User: The target is a DUF306 domain-containing protein from Echinicola, possibly a single domain of it: MIVFGLFSCGGPTDIGKYEWSVREINGAPATQEQLAKLSLKFEAESKVTGQAPCDEFRGKAVYNKDKVKFTTLYTDQNSCDQGALQSAYLSSLENSATYTTTANRMVFFDKDGNITVEFEQKK

The starting nanobody is: QLQLVESGGGLVQAGGSLRLSCTASGSVLLMGWFRQGPGKEREFVAYIRWDGGSTYYADSVKGRFTISRDNAKNTLYLQMNSLKSEDTAVYYCAAVYYRDGRASRVWGKGTRVTVSS

Here is the predicted structure of the unmutated complex.
């Protein structure tokens, strides 16, 4: 018996093909101007880079059709007046476990299903 | 605004089963169940992503509870088997959906589950 058991495994968007700007970090007050400067890009060899409030950051992230996992993210540890927002952004990434996409948006969730970060695809 | 309508709660003996339902009035990104037992904080039970169907469960319910969805009815289910007294709680349906271009969470009114000895 041949089983035709195909599931749609991916969302419509390959998140690795795009750079993403931040729209919201759950629990972290910030202006839209502050958030729009923050970014995330998945790179080859499971690398990840992006812009945080005080520094660019880098590390590793793996993802599949619906799950994402970041390693410890690194910065050059420059200080600035947005250090709390930087900690919130990086911590939110590190706490993320799953994601979903729709149109040009991507939303991360923690293991409990709470939103951590929402992104918009950079044009 | 998105509305959630829960049903299926009730009284059940320990070791028994119960199935909860929650129907959403519109499109969702993710739906799930939370619960609040007597004197406790609301805690996560399980969620399912609407577009891919991936699921996550709290450790306390793994192997006993199954979350699922019916896209045609826009309805979330929670099959609860091998129920224990510590599963007694008000169970809340929750959804994440887009409102004005932002992801927002909404809660149902809750449905009470009581597990007796």
């Amino acid at each position: 018996m041949i089983v035709f058991g195909l599931f749609s495994c991916g969302g419509p968007t390959d998140i690795g093909k795009y750079e993403w700007s931040v729209r919201e970090i759950n629990g972290a007050p910030a202006t839209q101007e502050q958030l729009a400067k923050l970014s995330l890009k998945f790179e080859a060899e499971s690398k990840v880079t992006g812009q945080a409030p005080c520094d660019e950051f880098r590390g590793k992230a793996v993802y599949n059709k619906d799950k994402v996992k970041f390693t410890t993210l690194y910065t050059d540890q420059n200080s600035c007046d947005q250090g709390a927002l930087q900690s919130a952004y990086l911590s939110s990434l590190e706490n993320s476990a799953t994601y979903t996409t729709t149109a040009n948006r991507m939303v991360f969730f923690d293991k409990d299903g709470n939103i951590t970060v929402e992104f918009e695809q950079k044009k | 605004q998105l509305q959630l309508v829960e049903s299926g709660g009730g009284l059940v003996q320990a070791g028994g089963s119960l199935r909860l339902s929650c129907t959403a009035s519109g499109s969702v990104l993710l739906m799930g169940w939370f619960r609040q037992g007597p004197g406790k904080e609301r805690e996560f039970v399980a969620y399912i992503r609407w577009d891919g169907g991936s699921t996550y469960y709290a450790d306390s319910v793994k192997g006993r509870f199954t979350i699922s969805r019916d896209n045609a009815k826009n309805t979330l289910y929670l099959q609860m088997n091998s129920l224990k007294s510590e599963d007694t709680a008000v169970y809340y349906c929750a959804a994440v959906y887009y409102r004005d271009g932002r992801a927002s969470r909404v809660w149902g009114k809750g449905t009470r589950v009581t597990v007796s000895s």

How does it sit on the target?

Advisor: It has no reliable placement, so its contacts are uncertain. All structures and binding outcomes here are predictions from modelled interfaces, not measurements. This nanobody is our working design, and residues are numbered sequentially along each chain, not by an antibody scheme.

User: What does p.Arg49Tyr do in the binder's CDR2 loop?

Advisor: Predicted affinity falls. An aromatic ring replaces a flexible, positively charged side chain, but neither version docks convincingly, so contacts offer no explanation.

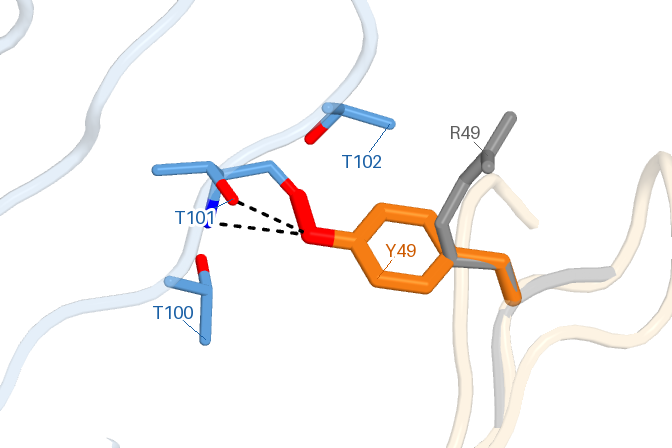
p.Arg49Tyr with the old binder overlaid on the new pose, showing the old side chain in gray, the new in orange, and target Thr100, Thr101 and Thr102 in blue. Throughout, dashed lines are the polar contacts of just the one model drawn; the discussion ignores those that don't recur across predictions.

User: And p.Val96Phe, in CDR3?

Advisor: This design lowers predicted affinity. Phenylalanine keeps the position hydrophobic while adding bulk, which may be hard to accommodate, though the placement remains uncertain.

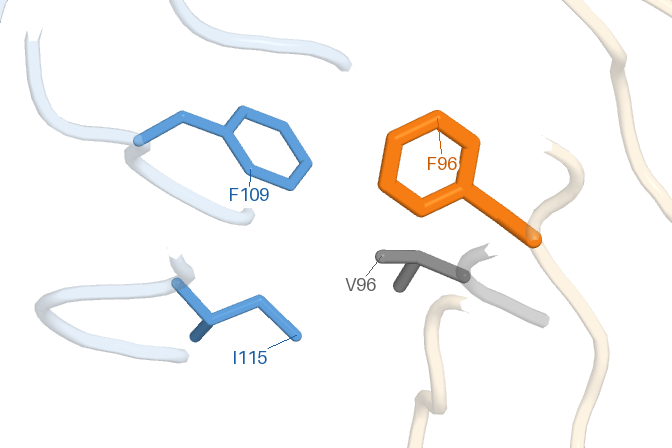
p.Val96Phe, with target Phe109 and Ile115.

User: What about p.Val96Gly?

Advisor: Predicted affinity falls here too, with no dependable pose. Glycine removes the side chain and loosens the backbone. Together, the two edits suggest that an intermediate size suits this position.

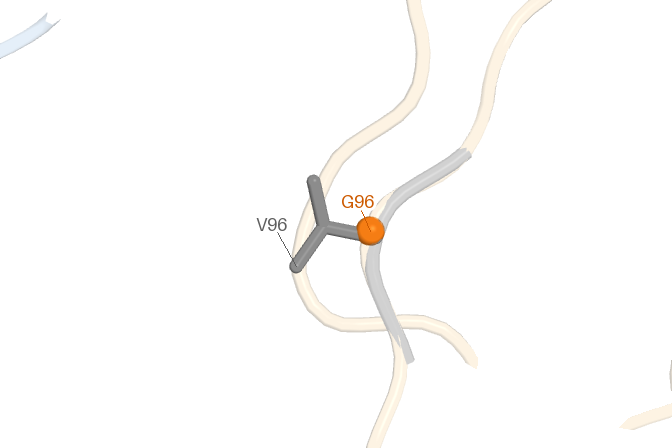
p.Val96Gly, old binder overlaid on the new pose, with no target residue close enough to draw.

User: How does p.Leu29Tyr fare in CDR1?

Advisor: It weakens predicted binding. Tyrosine is larger, flatter and more polar than leucine, but the uncertain docking hides which difference matters.

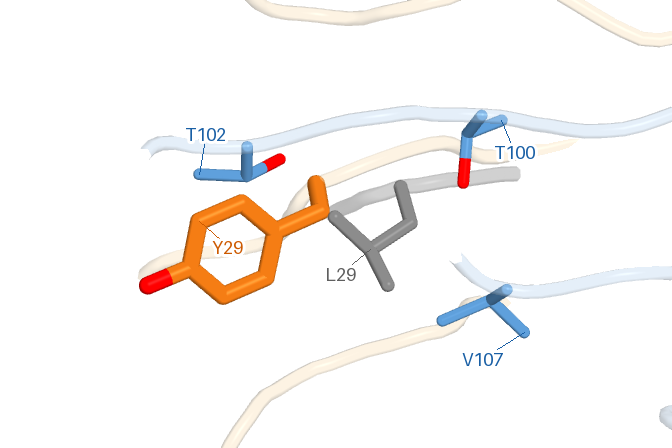
p.Leu29Tyr, with target Thr100, Thr102 and Val107.

User: What follows from p.Ala103Val in CDR3?

Advisor: A fall in predicted affinity. Valine branches close to the backbone and could crowd the loop, although no trustworthy contacts confirm that.

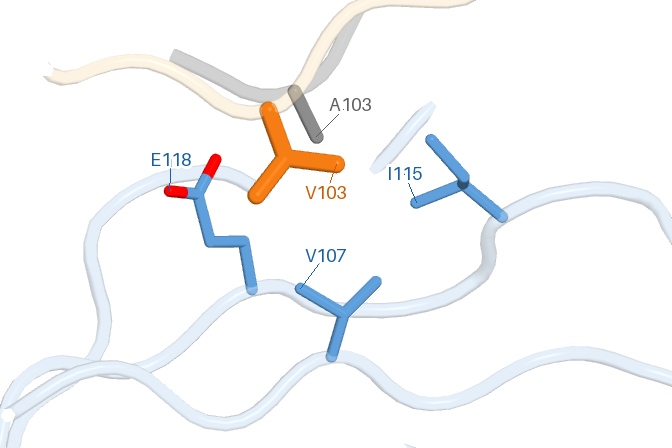
p.Ala103Val, with target Val107, Ile115 and Glu118.

User: And p.Tyr98Asp, in the same loop?

Advisor: Modelled affinity drops. A broad aromatic surface gives way to a short, charged group that is costly to bury. The binding site stays unresolved.

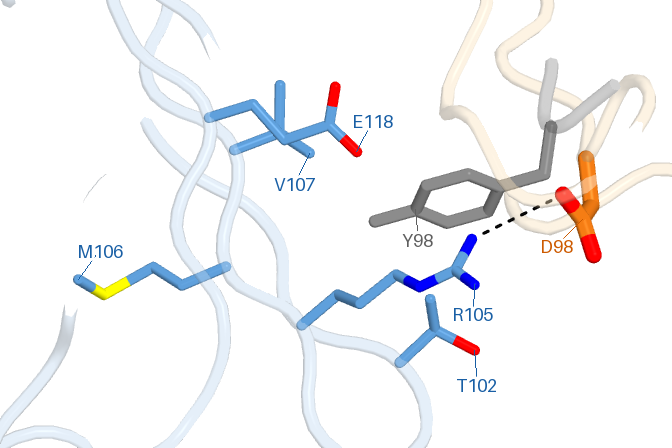
p.Tyr98Asp, with target Thr102, Arg105 and Val107.

User: What does p.Arg105His do to the binder?

Advisor: Predicted affinity falls. This CDR3 position loses reach and most of its positive charge, though no target partner can be assigned to either residue.

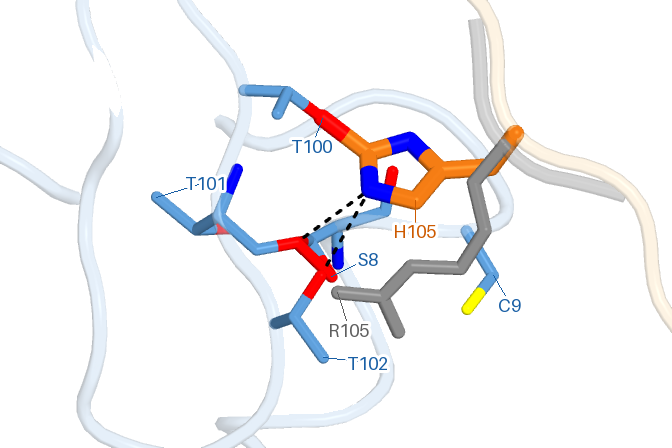
p.Arg105His, old binder overlaid on the new pose, with target Ser8, Cys9 and Thr100.

User: How about p.Asp51Asn in CDR2?

Advisor: Predicted affinity is essentially unchanged. Asparagine keeps the shape and removes the negative charge, without settling the pose. The working design retains Asp51.

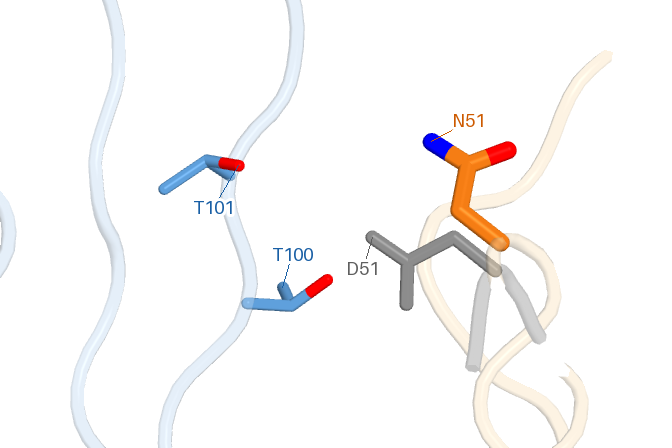
p.Asp51Asn, with target Thr100 and Thr101.

User: What happens with p.Leu30Ala in CDR1?

Advisor: The design loses predicted affinity. Trimming leucine to a methyl group may remove useful hydrophobic surface, but what that surface touches is unclear.

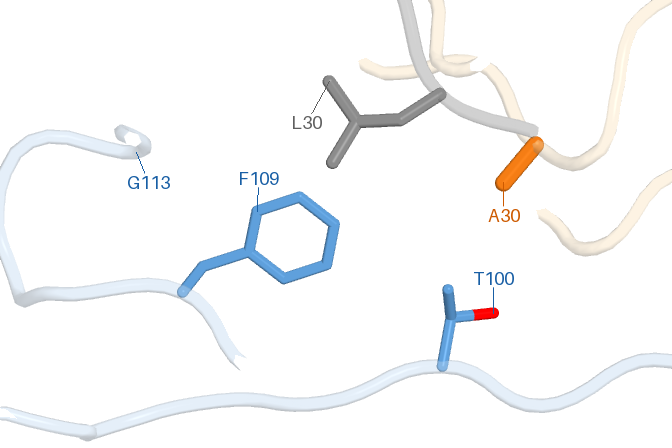
p.Leu30Ala, with target Thr100, Phe109 and Gly113.

User: And p.Leu30Asn?

Advisor: Again, predicted affinity falls, and the docking remains doubtful. Asparagine is near leucine in size but polar, which suggests that filling the space is not enough.

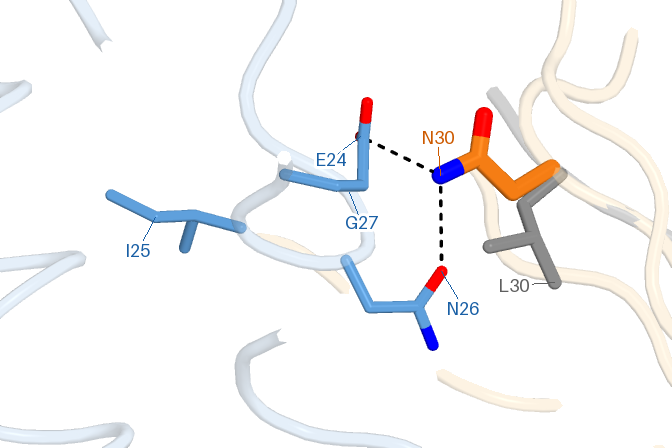
p.Leu30Asn, old binder overlaid on the new pose, with target Glu24, Ile25 and Asn26.

User: What about p.Leu30Asp?

Advisor: Computed affinity falls with a negative charge here as well. Contacts cannot say why, but alanine, asparagine and aspartate all point toward a preference for a sizeable nonpolar side chain.

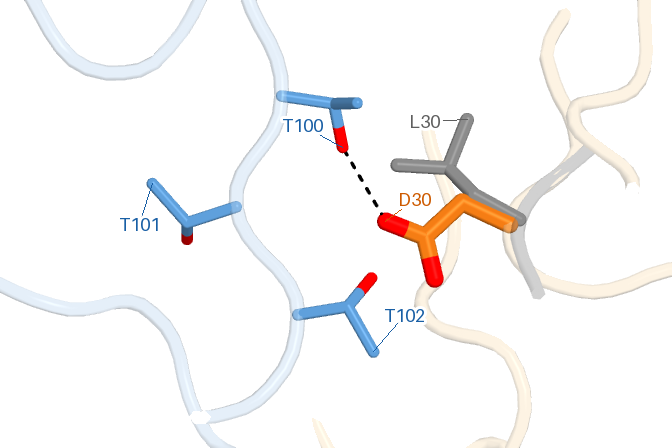
p.Leu30Asp, old binder overlaid on the new pose, with target Thr100, Thr101 and Thr102.

User: How does p.Ala103Met compare with the working design?

Advisor: Its predicted affinity is lower, and its placement is still unsure. Since flexible methionine and branched valine both lose to alanine, room here may be limited.

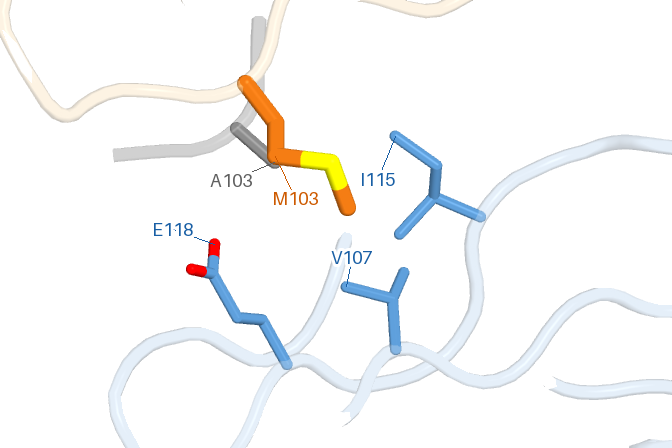
p.Ala103Met, with target Val107, Ile115 and Glu118.

User: What comes of p.Asp51Ser?

Advisor: Predicted affinity holds about level, so Asp51 stays. Both neutral replacements behave like aspartate, suggesting that its charge matters little in this poorly placed binder.

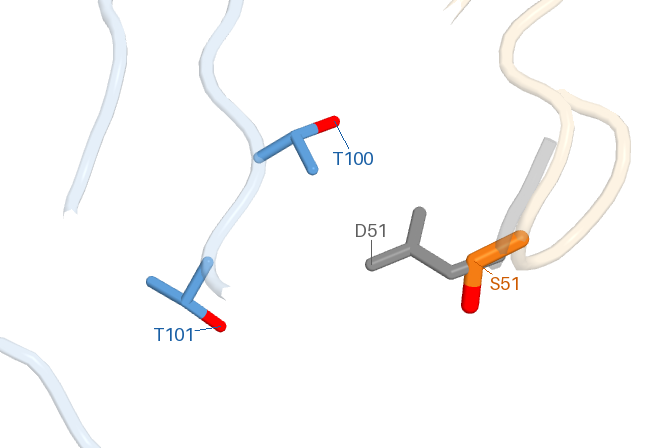
p.Asp51Ser, with target Thr100 and Thr101.

User: And p.Arg105Asn in the binder's CDR3?

Advisor: Predicted affinity declines. Asparagine, like histidine, can form hydrogen bonds, so arginine's length or charge may be what counts. There is no firm pose to check this against.

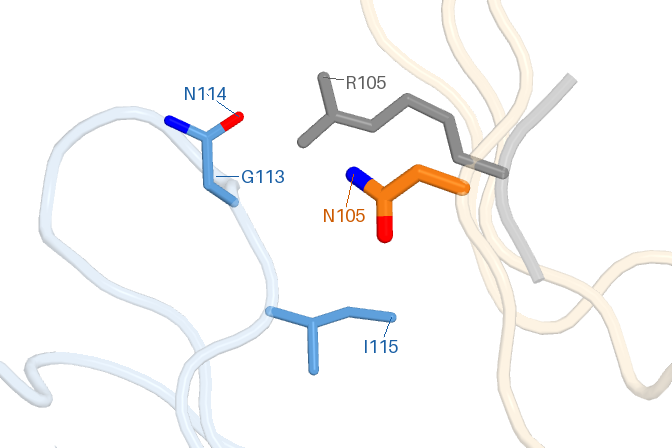
p.Arg105Asn, with target Gly113, Asn114 and Ile115.

User: What does p.Tyr98His do?

Advisor: It lowers predicted affinity, leaving the starting sequence as the working design. Histidine keeps a ring, but a smaller, more polar one. With the aspartate result, this hints that tyrosine's broad face is useful, though its partners are uncertain.

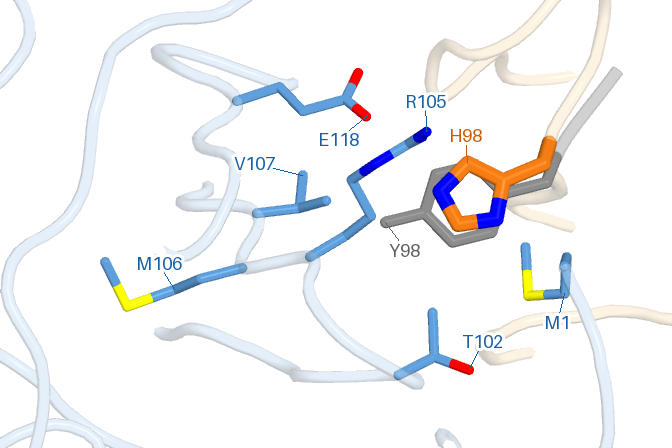
p.Tyr98His, with target Thr102, Arg105 and Val107.

User: How about p.Arg49Leu?

Advisor: Predicted affinity rises sharply, and this becomes the working design. With arginine the binder has no settled placement, whereas now it docks with Leu49 against target Asp66, Thr98 and Phe109.

Leucine's compact, nonpolar side chain plausibly suits the phenylalanine ring and the threonine methyl group. Arginine might seem a natural partner for the target's aspartate, but fit appears to matter more. Removing the charge is unlikely to be the whole explanation, because the bulkier tyrosine removes it too and lowers predicted affinity.

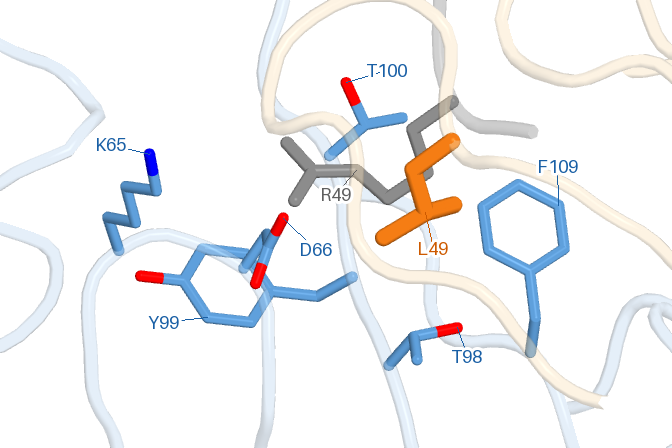
p.Arg49Leu, with target Asp66, Thr98 and Phe109.

User: On that background, what does p.Leu29Val do?

Advisor: Predicted affinity falls steeply. The binder's Leu29 rests against target Thr100 and Phe109, while valine, shorter by a carbon, only grazes them. Hydrophobic character alone seems insufficient without the reach. Tyrosine's loss on the starting background suggests that simply being bigger does not help either, and Leu29 stays.

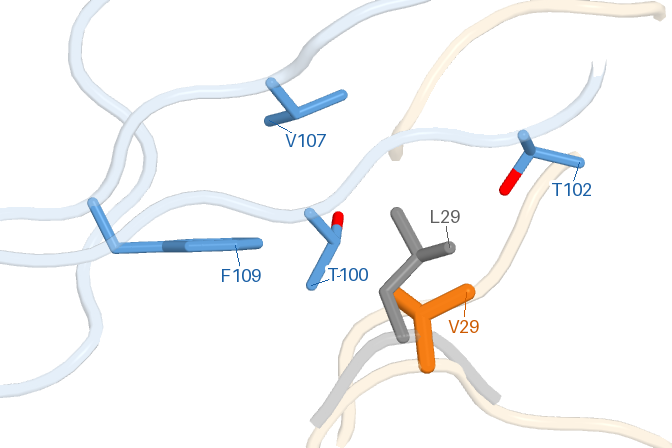
p.Leu29Val, with target Thr100, Val107 and Phe109.

User: And p.Gly52Ser, in CDR2?

Advisor: This gives a large rise in predicted affinity. The binder's Gly52 hardly reaches target Asp66, whereas Ser52 sits against it and forms a hydrogen bond with it. A small hydroxyl-bearing side chain is a good partner for a carboxylate, which probably explains the gain, and serine may also steady the loop. The working design now carries both Leu49 and Ser52.

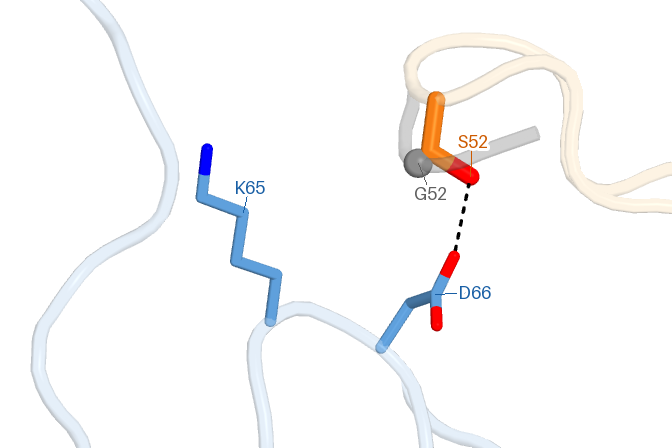
p.Gly52Ser, with target Lys65 and Asp66.

User: What happens with p.Val96Leu?

Advisor: Predicted affinity falls a long way, so the edit is not kept. Leucine contacts target Phe109 and Ile115 just as valine does. The loss appears farther along CDR3, where the binder's Ala103 gives up its packing against target Val107 and its backbone hydrogen bond to target Glu118. The extra bulk may displace the loop. That fits the phenylalanine result, while glycine presumably supplies too little packing.

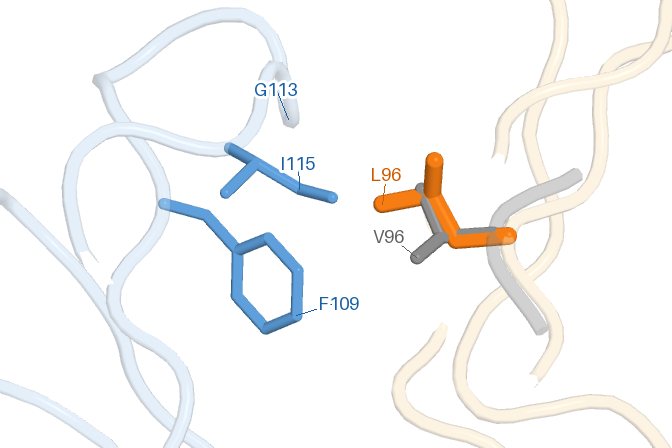
p.Val96Leu, with target Phe109, Gly113 and Ile115.

User: Which design is best overall?

Advisor: It is p.Arg49Leu + p.Gly52Ser, with a confidently modelled interface and far higher predicted affinity than the start: QLQLVESGGGLVQAGGSLRLSCTASGSVLLMGWFRQGPGKEREFVAYILWDSGSTYYADSVKGRFTISRDNAKNTLYLQMNSLKSEDTAVYYCAAVYYRDGRASRVWGKGTRVTVSS

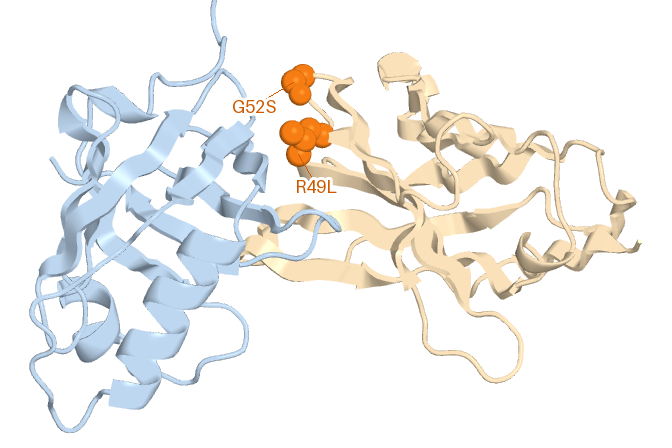
The whole final complex, with the target pale blue, the binder pale orange and the side chains from p.Arg49Leu + p.Gly52Ser as orange spheres.

User: What does this target want from a binder?

Advisor: The predictions favor closely sized aliphatic side chains around Phe109 on the target's strands. The binder's Leu30, Leu49 and Val96 all meet that ring, and Val96 also reaches target Ile115. Beside this patch, target Asp66 suits small hydrogen bond donors, supplied by binder Ser52 and Ser54.

Aromatic residues extend the interface. Binder Tyr47 hydrogen bonds to target Thr98 and the Asp110 backbone, and lies along the target loop from Lys111 to Gly113. Binder Phe44 meets target Asp112, binder Tyr56 covers target Lys67 and Thr98, and binder Tyr98 leans on target Thr102, Arg105 and Val107.

In CDR3, binder Arg102 forms a salt bridge with target Glu24, and binder Arg105 hydrogen bonds to target Asn114. The backbones of binder Gly101 and Ala103 hydrogen bond to target Arg105 and Glu118, respectively, so the loop's shape probably matters too.

In the binder, the predictions therefore favor leucine at 29, 30 and 49, serine at 52, valine at 96, tyrosine at 98, alanine at 103 and arginine at 105, while 51 appears tolerant. They disfavor arginine or tyrosine at 49, resizing 29 or 96, enlarging 103, and putting smaller or more polar residues at 30 or 98. The edits at 30, 51, 98, 103 and 105 come only from the uncertainly placed starting design, so those lessons are more tentative.